The target was a CBS domain-containing protein from unclassified Nitrospirota.

Target sequence: MVPVRKIMTKGVEKVDANMSVKDVAKIMKVKKIGSVLVEKDKDLIGIATETDIVRRLVADGNSPEGMQVKAIMSSPLLTVDIEKSVIDANDLMDKNHVRHLAVTEEGRIIGLVSCRDIMHPLYMEGEEW

Starting nanobody, numbered sequentially along the chain: QVQLQESGGGLVQAGGSLRLSCAASGNIDSNDLMGWYRQAPGKEREFVAAIFSTGIELYADSVKGRFTISRDNAKNTVYLQMNSLKPEDTAVYYCASDNLDYWGQGTQVTVSS

Predicted complex (target, then binder):
Amino acid sequence: MVPVRKIMTKGVEKVDANMSVKDVAKIMKVKKIGSVLVEKDKDLIGIATETDIVRRLVADGNSPEGMQVKAIMSSPLLTVDIEKSVIDANDLMDKNHVRHLAVTEEGRIIGLVSCRDIMHPLYMEGEEW
Amino acid sequence: QVQLQESGGGLVQAGGSLRLSCAASGNIDSNDLMGWYRQAPGKEREFVAAIFSTGIELYADSVKGRFTISRDNAKNTVYLQMNSLKPEDTAVYYCASDNLDYWGQGTQVTVSS
């Protein structure tokens, strides 16, 4: 049984919901990260990814300066405890039609897991010999 | 056309502090995000800290809580206060402008154990 802590991306960057997509992209560039959590009034309300920027800003012909991150984020932000299995996380993502979960330890968000992380061969349960 | 001048490096014992400065000059109209990178011998240059003109600060995980970035927009200068220095912080520290892909010449920081 592989727990999510073994495959999660540690550390998270939070951005304000009203931050421009341009500034979010700069944060992603400097920090070498592909996703950020979106916060409004101390509540984490979603996640924005490089894929969201490509699909919801570039493909739609929108300006990164004129668009706020909340307009391209995925919501709601769902969580999974650090000790839950990758199977539990996959089921939760599939049931709720989300591609990411925030990982919690004692109620604090400490990382992220994605469906891509779960499908990576090195972390999959039941590999045949 | 942007020139970046770093200062404040030097030799310090572990646990000590240094303050780096970077003054920008030239055509700086779009100098919104400024920051610091560092490169130790034989390693790739890595991000340390950056600050937006609005005051929003970014830190690498390895320095968070020990380093503080600040900026004076009127002087086009950014500062890096480095506290609780460790031998692992030994590197050449470069000031950089995100918008113009300009880098300073670097300033050496050496932390002895």

All structures and binding outcomes here were computed, not measured in experiments.

## Variant 1: position 58

The mutation p.Leu58Phe replaced a CDR2 leucine that rested against Ile27 on a target helix. Predicted affinity rose, and this became the best design so far. Phe58 reached target Val30 and Lys31 as well as Ile27, so the broader ring probably covered more of the helix's nonpolar surface. Elsewhere, binder Ile56 met target Met19, and binder Asp61 formed a salt bridge with Lys31, although binder Lys64 also approached that like charge.

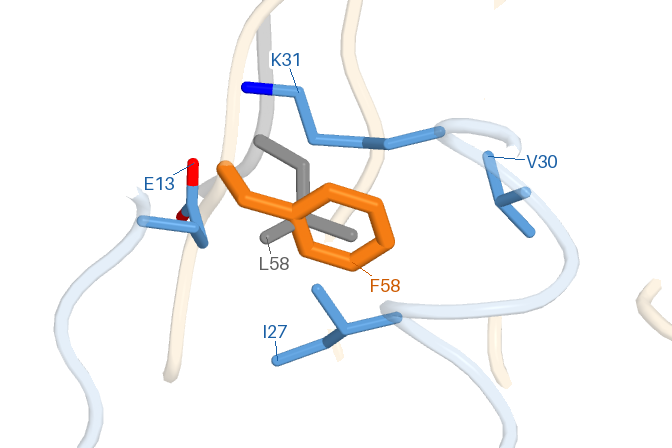
Binder p.Leu58Phe beside target Glu13, Ile27, Val30 and Lys31, with the old side chain gray, the new one orange and target residues blue. Throughout, dashed lines are the polar contacts of just the one model drawn; the text goes by what most predictions agree on, which may be fewer bonds.

## Variant 2: position 52

In CDR2, p.Phe52Ile removed a ring lying across target Asp23, Lys26 and Ile27. The variant was predicted to bind far more weakly than the best design so far. Ile52 touched only Asp23 and Lys26, and binder Asp61 lost its salt bridge. New contacts from binder Leu33 to target Val30 and from binder Ile56 to Asp23 did not compensate. Isoleucine seemed too compact to span all three residues.

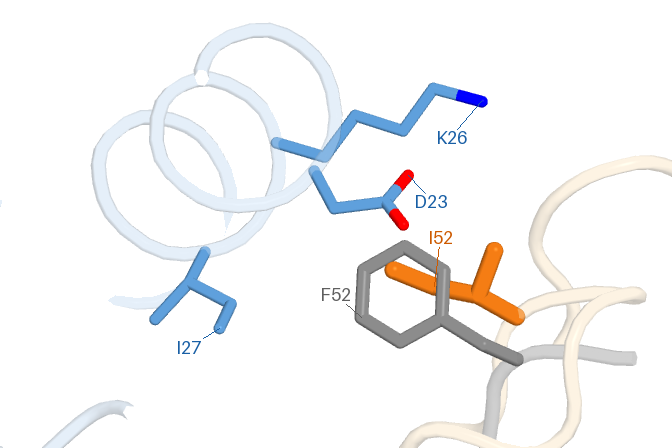
Binder p.Phe52Ile with target Asp23, Lys26 and Ile27.

## Variant 3: position 98

Binder Asp98, in CDR3, formed a salt bridge with target Lys26 and was changed by p.Asp98Trp. Predicted affinity fell sharply. The model could not place the nanobody reliably, leaving no new contacts to interpret. Losing the charge pair, accommodating a bulky indole, or both could have been responsible.

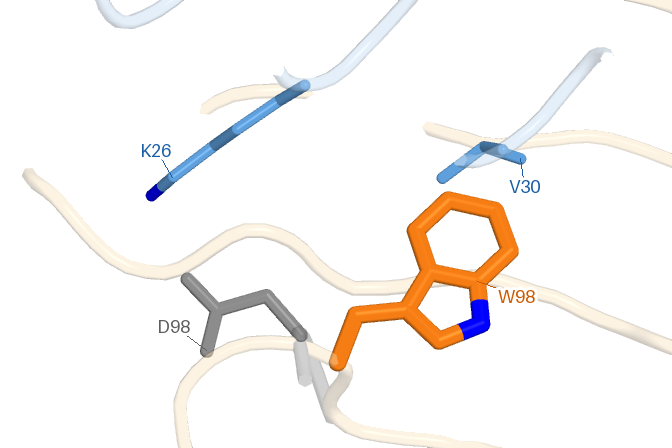
Binder p.Asp98Trp, overlaid on the earlier design's pose, with target Lys26 and Val30.

## Variant 4: position 52

With p.Phe52Lys, a flexible, positive side chain replaced the ring against target Asp23, Lys26 and Ile27. By the model, this variant was much less likely to bind, and its position on the target was uncertain. Lysine could in principle have paired with Asp23, but it plausibly covered Ile27 poorly and brought a like charge near Lys26.

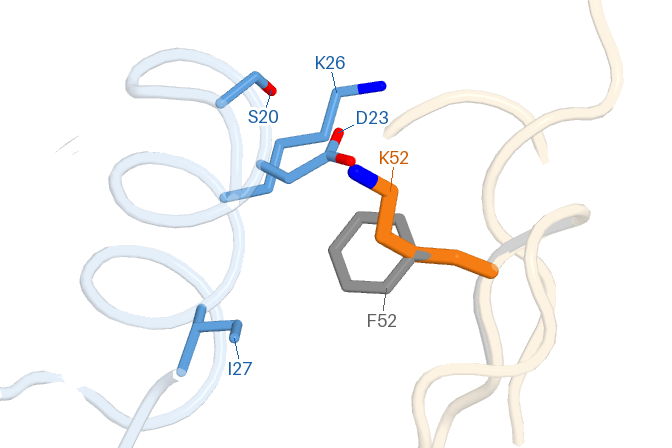
Binder p.Phe52Lys, overlaid on the earlier design's pose, with target Asp23, Lys26 and Ile27.

## Variant 5: positions 58 and 99

This variant combined p.Phe58Leu, at the ring contacting target Ile27, Val30 and Lys31, with p.Asn99Gly, at a CDR3 residue that grazed target Lys29. It underperformed the best design so far in silico. Leu58 retained only Ile27, the binder's Asp61 salt bridge disappeared, and Gly99 still brushed Lys29. Undoing the first mutation probably explained the decline, though glycine may have contributed.

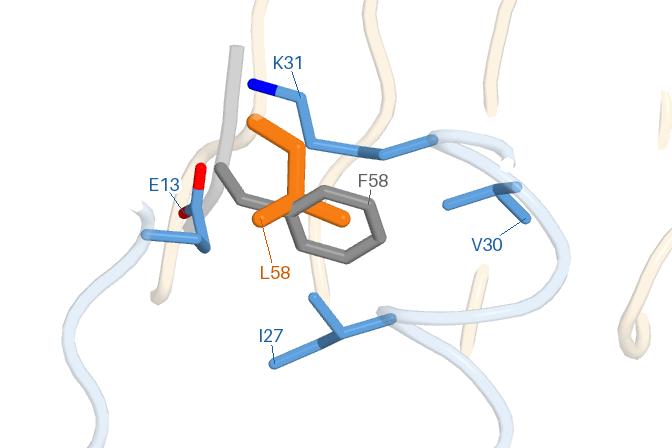
Binder p.Phe58Leu with target Glu13, Ile27, Val30 and Lys31.

## Variant 6: positions 56 and 59

Two CDR2 mutations came together: p.Ile56Met, where isoleucine leaned on Met19 in a target loop, and p.Tyr59Gln, where the binder's backbone hydrogen-bonded to target Lys31. Predicted affinity decreased. Met56 and Gln59 preserved both interactions, so the contacts offered no explanation, and neither mutation could be singled out.

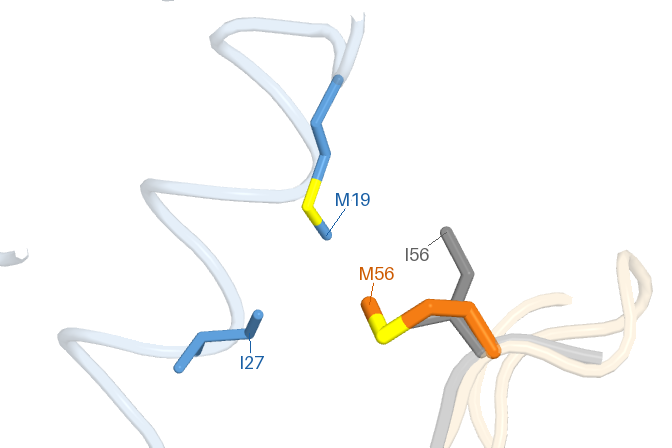
Binder p.Ile56Met with target Met19 and Ile27.

## Variant 7: positions 56 and 57

Here p.Ile56Phe changed the residue touching target Met19, while p.Glu57Pro changed a CDR2 neighbor with no consistent target contact. The pair outperformed the best design so far in silico, and both were carried forward alongside Phe58. Phe56 contacted Met19 and Ile27, while Pro57 made no lasting contact. The ring may have joined two hydrophobic spots, and proline may have stiffened the loop, but their contributions were not separated.

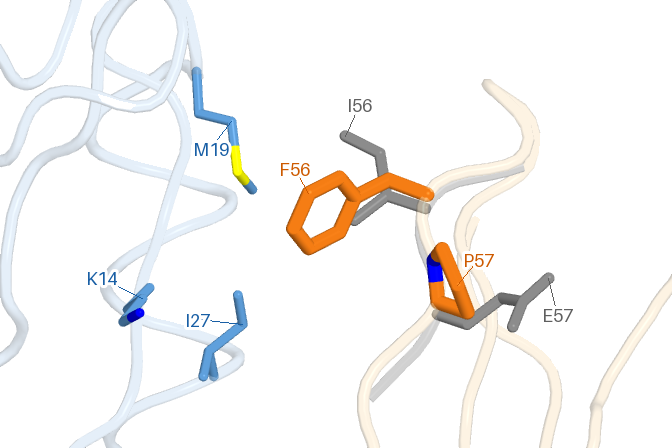
Binder p.Ile56Phe and p.Glu57Pro with target Lys14, Met19 and Ile27.

## Variant 8: positions 33 and 56

The CDR1 mutation p.Leu33Val altered a residue that only skimmed target Lys26 and Val30, and p.Phe56Thr replaced the ring on target Met19 and Ile27. Predicted affinity dropped steeply. No dependable binding arrangement emerged. Small, polar threonine seemed a poor cover for those hydrophobic residues, although valine could have shared responsibility.

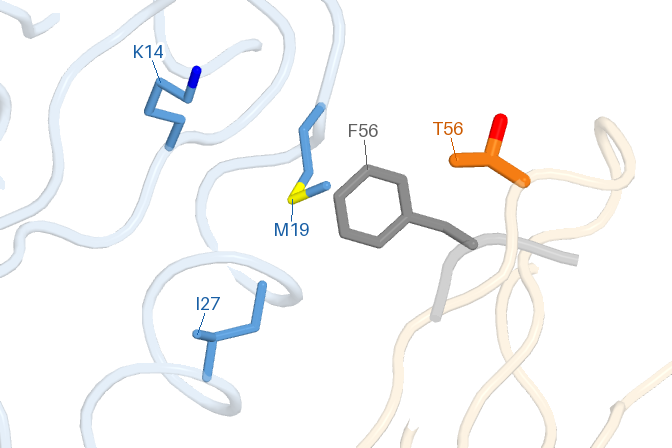
Binder p.Phe56Thr with target Lys14, Met19 and Ile27.

## Variant 9: positions 52 and 100

Two side chains were enlarged: p.Phe52Trp against target Asp23, Lys26 and Ile27, and p.Leu100Phe in CDR3 against target Val30. The model judged binding far less likely and settled on no trustworthy placement. Either larger ring might have crowded the helix, but the pairing left the cause open.

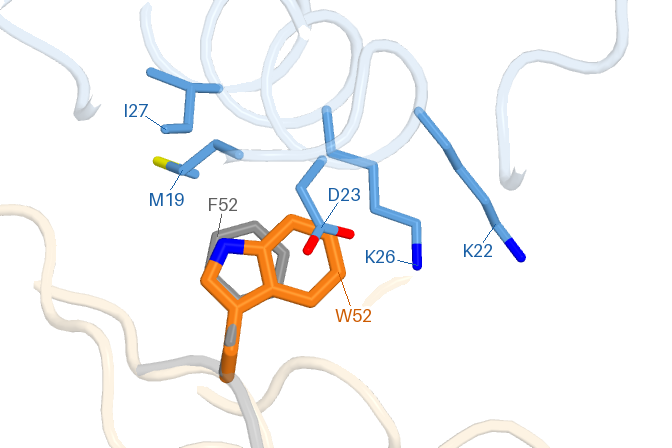
Binder p.Phe52Trp, overlaid on the earlier design's pose, with target Asp23, Lys26 and Ile27.

## Variant 10: positions 33 and 59

The mutation p.Leu33Glu put an acid where leucine lightly touched target Lys26 and Val30, and p.Tyr59Phe removed a hydroxyl from the residue whose backbone bonded to target Lys31. The variant was predicted to bind more weakly. Phe59 kept that bond, and Glu33 lay against Lys26 and formed a salt bridge with it. However, binder Asp32 lost its own bridge to Lys26, and binder Leu100 left Val30. The new acid apparently replaced an existing charge pair instead of adding one.

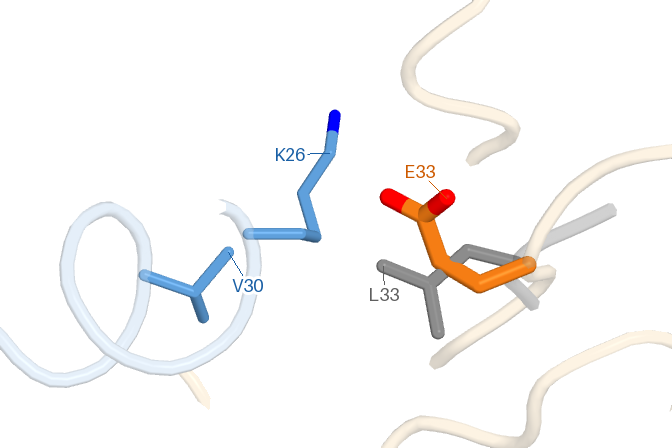
Binder p.Leu33Glu with target Lys26 and Val30.

## Variant 11: positions 33 and 59

Beta-branched residues entered through p.Leu33Ile, at the light contact with target Lys26 and Val30, and p.Tyr59Thr, at the backbone bond to target Lys31. In silico, the variant underperformed by a wide margin. Thr59 retained the bond, Ile33 grazed only Val30, and binder Leu100 lost its contact with Val30. Branching near the backbone may have shifted the loops, but these modest contact changes did not fully explain the drop.

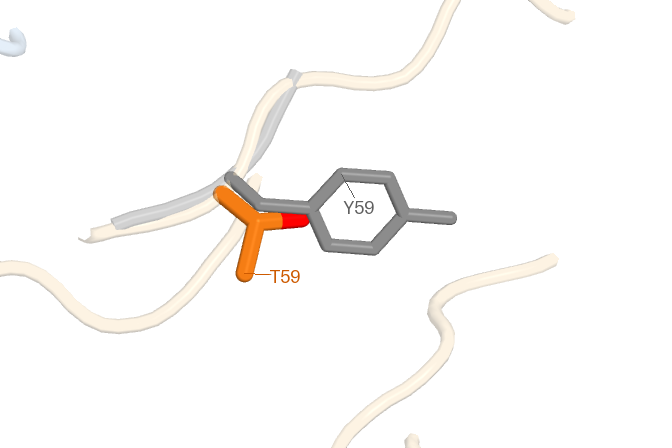
Binder p.Tyr59Thr, with no target residue close enough to be drawn.

## Variant 12: positions 32 and 99

In CDR1, p.Asp32Lys reversed a charge that paired with target Lys26 while sitting near the like charge of target Asp23. Alongside it, p.Asn99Gln lengthened a residue that by then hydrogen-bonded to Lys26. Predicted affinity decreased greatly. Lys32 found no stable partner, Gln99 merely brushed Lys26, and binder Leu100 came away from target Val30. Removing both polar partners of Lys26 was the likely cost, though it could not be divided between the mutations.

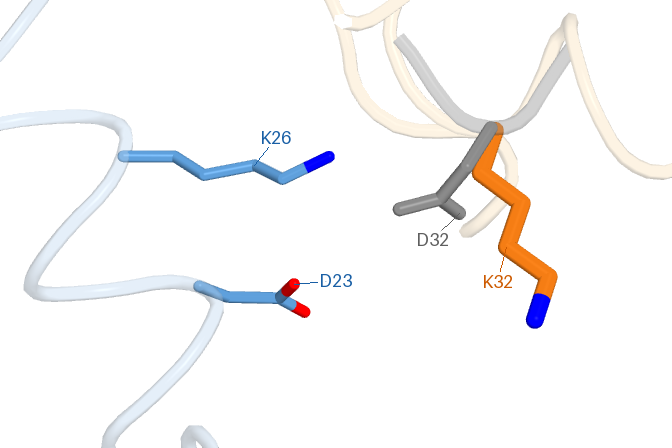
Binder p.Asp32Lys with target Asp23 and Lys26.

## Variant 13: position 58

On its own, p.Phe58Leu restored the starting residue in place of the ring on target Ile27, Val30 and Lys31. Predicted affinity fell below that of the best design so far. Leu58 again reached only Ile27, and binder Asp61 lost its salt bridge to Lys31. This isolated change suggested that the wider coverage by Phe58 still mattered with Phe56 and Pro57 present.

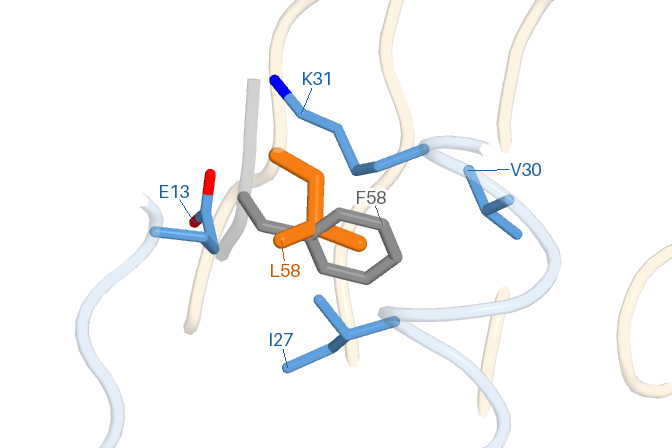
Binder p.Phe58Leu with target Glu13, Ile27, Val30 and Lys31.

## Variant 14: positions 58 and 100

The mutation p.Phe58Tyr added a hydroxyl to the ring on target Ile27, Val30 and Lys31, and p.Leu100Ile reshaped the side chain against Val30. This combination was much less likely to bind, by the model. Its placement was too uncertain to read contacts. A poorly accommodated hydroxyl or altered packing at Val30 were both possible causes.

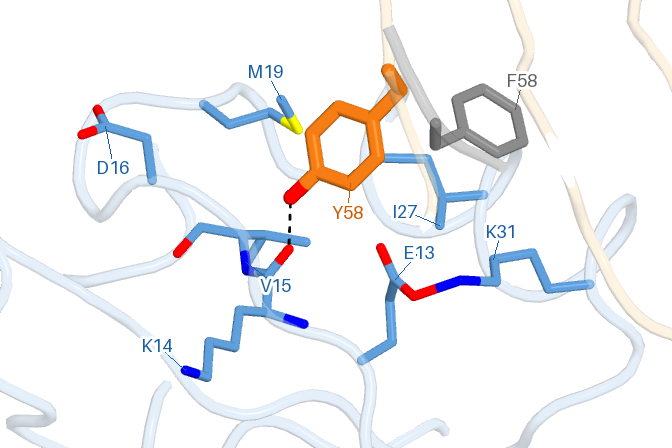
Binder p.Phe58Tyr with nearby target residues including Glu13, Met19, Ile27 and Lys31.

## Variant 15: positions 52 and 100

Both mutations reduced bulk: p.Phe52Ile against target Asp23, Lys26 and Ile27, and p.Leu100Val against target Val30. Far weaker binding was predicted. Ile52 again covered only part of the site, this time missing Lys26, and Val100 made no steady contact. Binder Asp61 lost its salt bridge, while binder Asp32 was no longer near Asp23. Since p.Phe52Ile had done badly alone, it could have accounted for much of the loss.

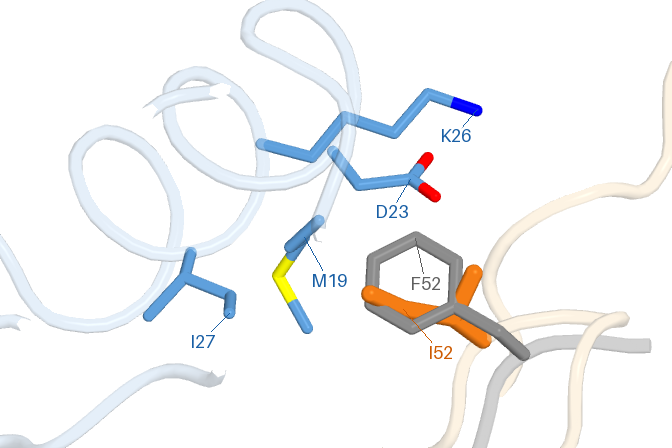
Binder p.Phe52Ile with target Met19, Asp23, Lys26 and Ile27.

## Variant 16: positions 28 and 58

The mutation p.Ile28Leu, at a CDR1 position with no regular target contact, accompanied p.Phe58Leu at the ring on target Ile27, Val30 and Lys31. The variant underperformed in silico. Leu28 also made no steady contact, Leu58 touched only Ile27, and binder Leu100 lost Val30. The result resembled that of p.Phe58Leu alone, pointing to the missing ring.

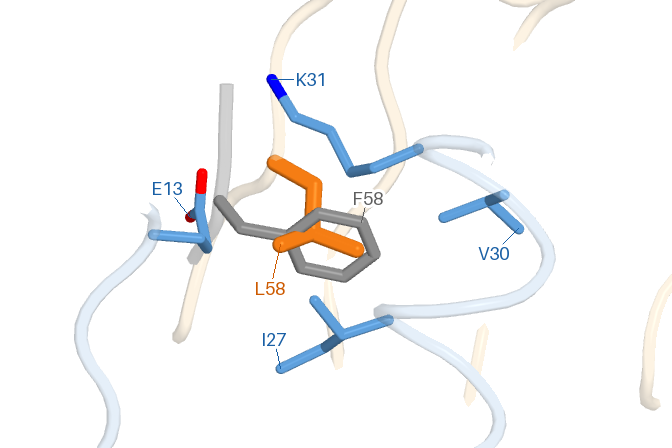
Binder p.Phe58Leu with target Glu13, Ile27, Val30 and Lys31.

## The resulting design

Variant 7, carrying p.Ile56Phe, p.Glu57Pro and p.Leu58Phe, was the best overall. It was predicted to bind far more tightly than the starting nanobody, with moderate confidence in the modelled interface.

Final sequence: QVQLQESGGGLVQAGGSLRLSCAASGNIDSNDLMGWYRQAPGKEREFVAAIFSTGFPFYADSVKGRFTISRDNAKNTVYLQMNSLKPEDTAVYYCASDNLDYWGQGTQVTVSS

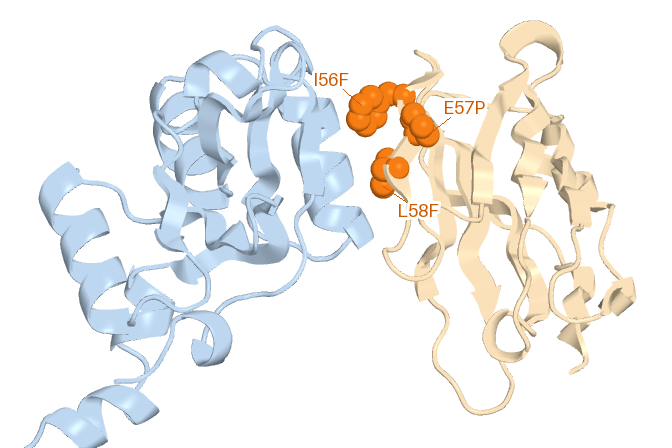
The whole final complex, with the target pale blue, the binder pale orange and side chains that differ from the start as orange spheres.

## What the predictions favored

The predictions favored broad, nonpolar coverage of the target helix around Ile27. Three CDR2 phenylalanines converged there, with Phe52 extending to target Asp23 and Lys26, Phe56 to Met19, and Phe58 to Val30 and Lys31. Single mutations supported Phe52 and Phe58, whereas Phe56 was supported only together with Pro57. Binder Leu100 and framework Phe47 added packing on Val30, and every variant that replaced Leu100 did much worse in silico, though each carried a second mutation.

Around this patch, the model favored polar partners for the target's lysines. Target Lys26 paired with binder Asp32 and hydrogen-bonded to Asn99. Target Lys31 paired with binder Asp61 and bonded to the backbone of Tyr59, while binder Lys64 paired with target Glu13. Each of these charged binder residues also sat near a like charge.

The predictions argued against aliphatic replacements for Phe52 or Phe58, lysine at position 52, and tryptophan in place of Asp98, even though Asp98 was not among the final contacts. Paired mutations gave weaker grounds for avoiding a positive charge at binder position 32, a competing acid at 33, a small polar residue at 56, or rings larger than phenylalanine at 52 and 58.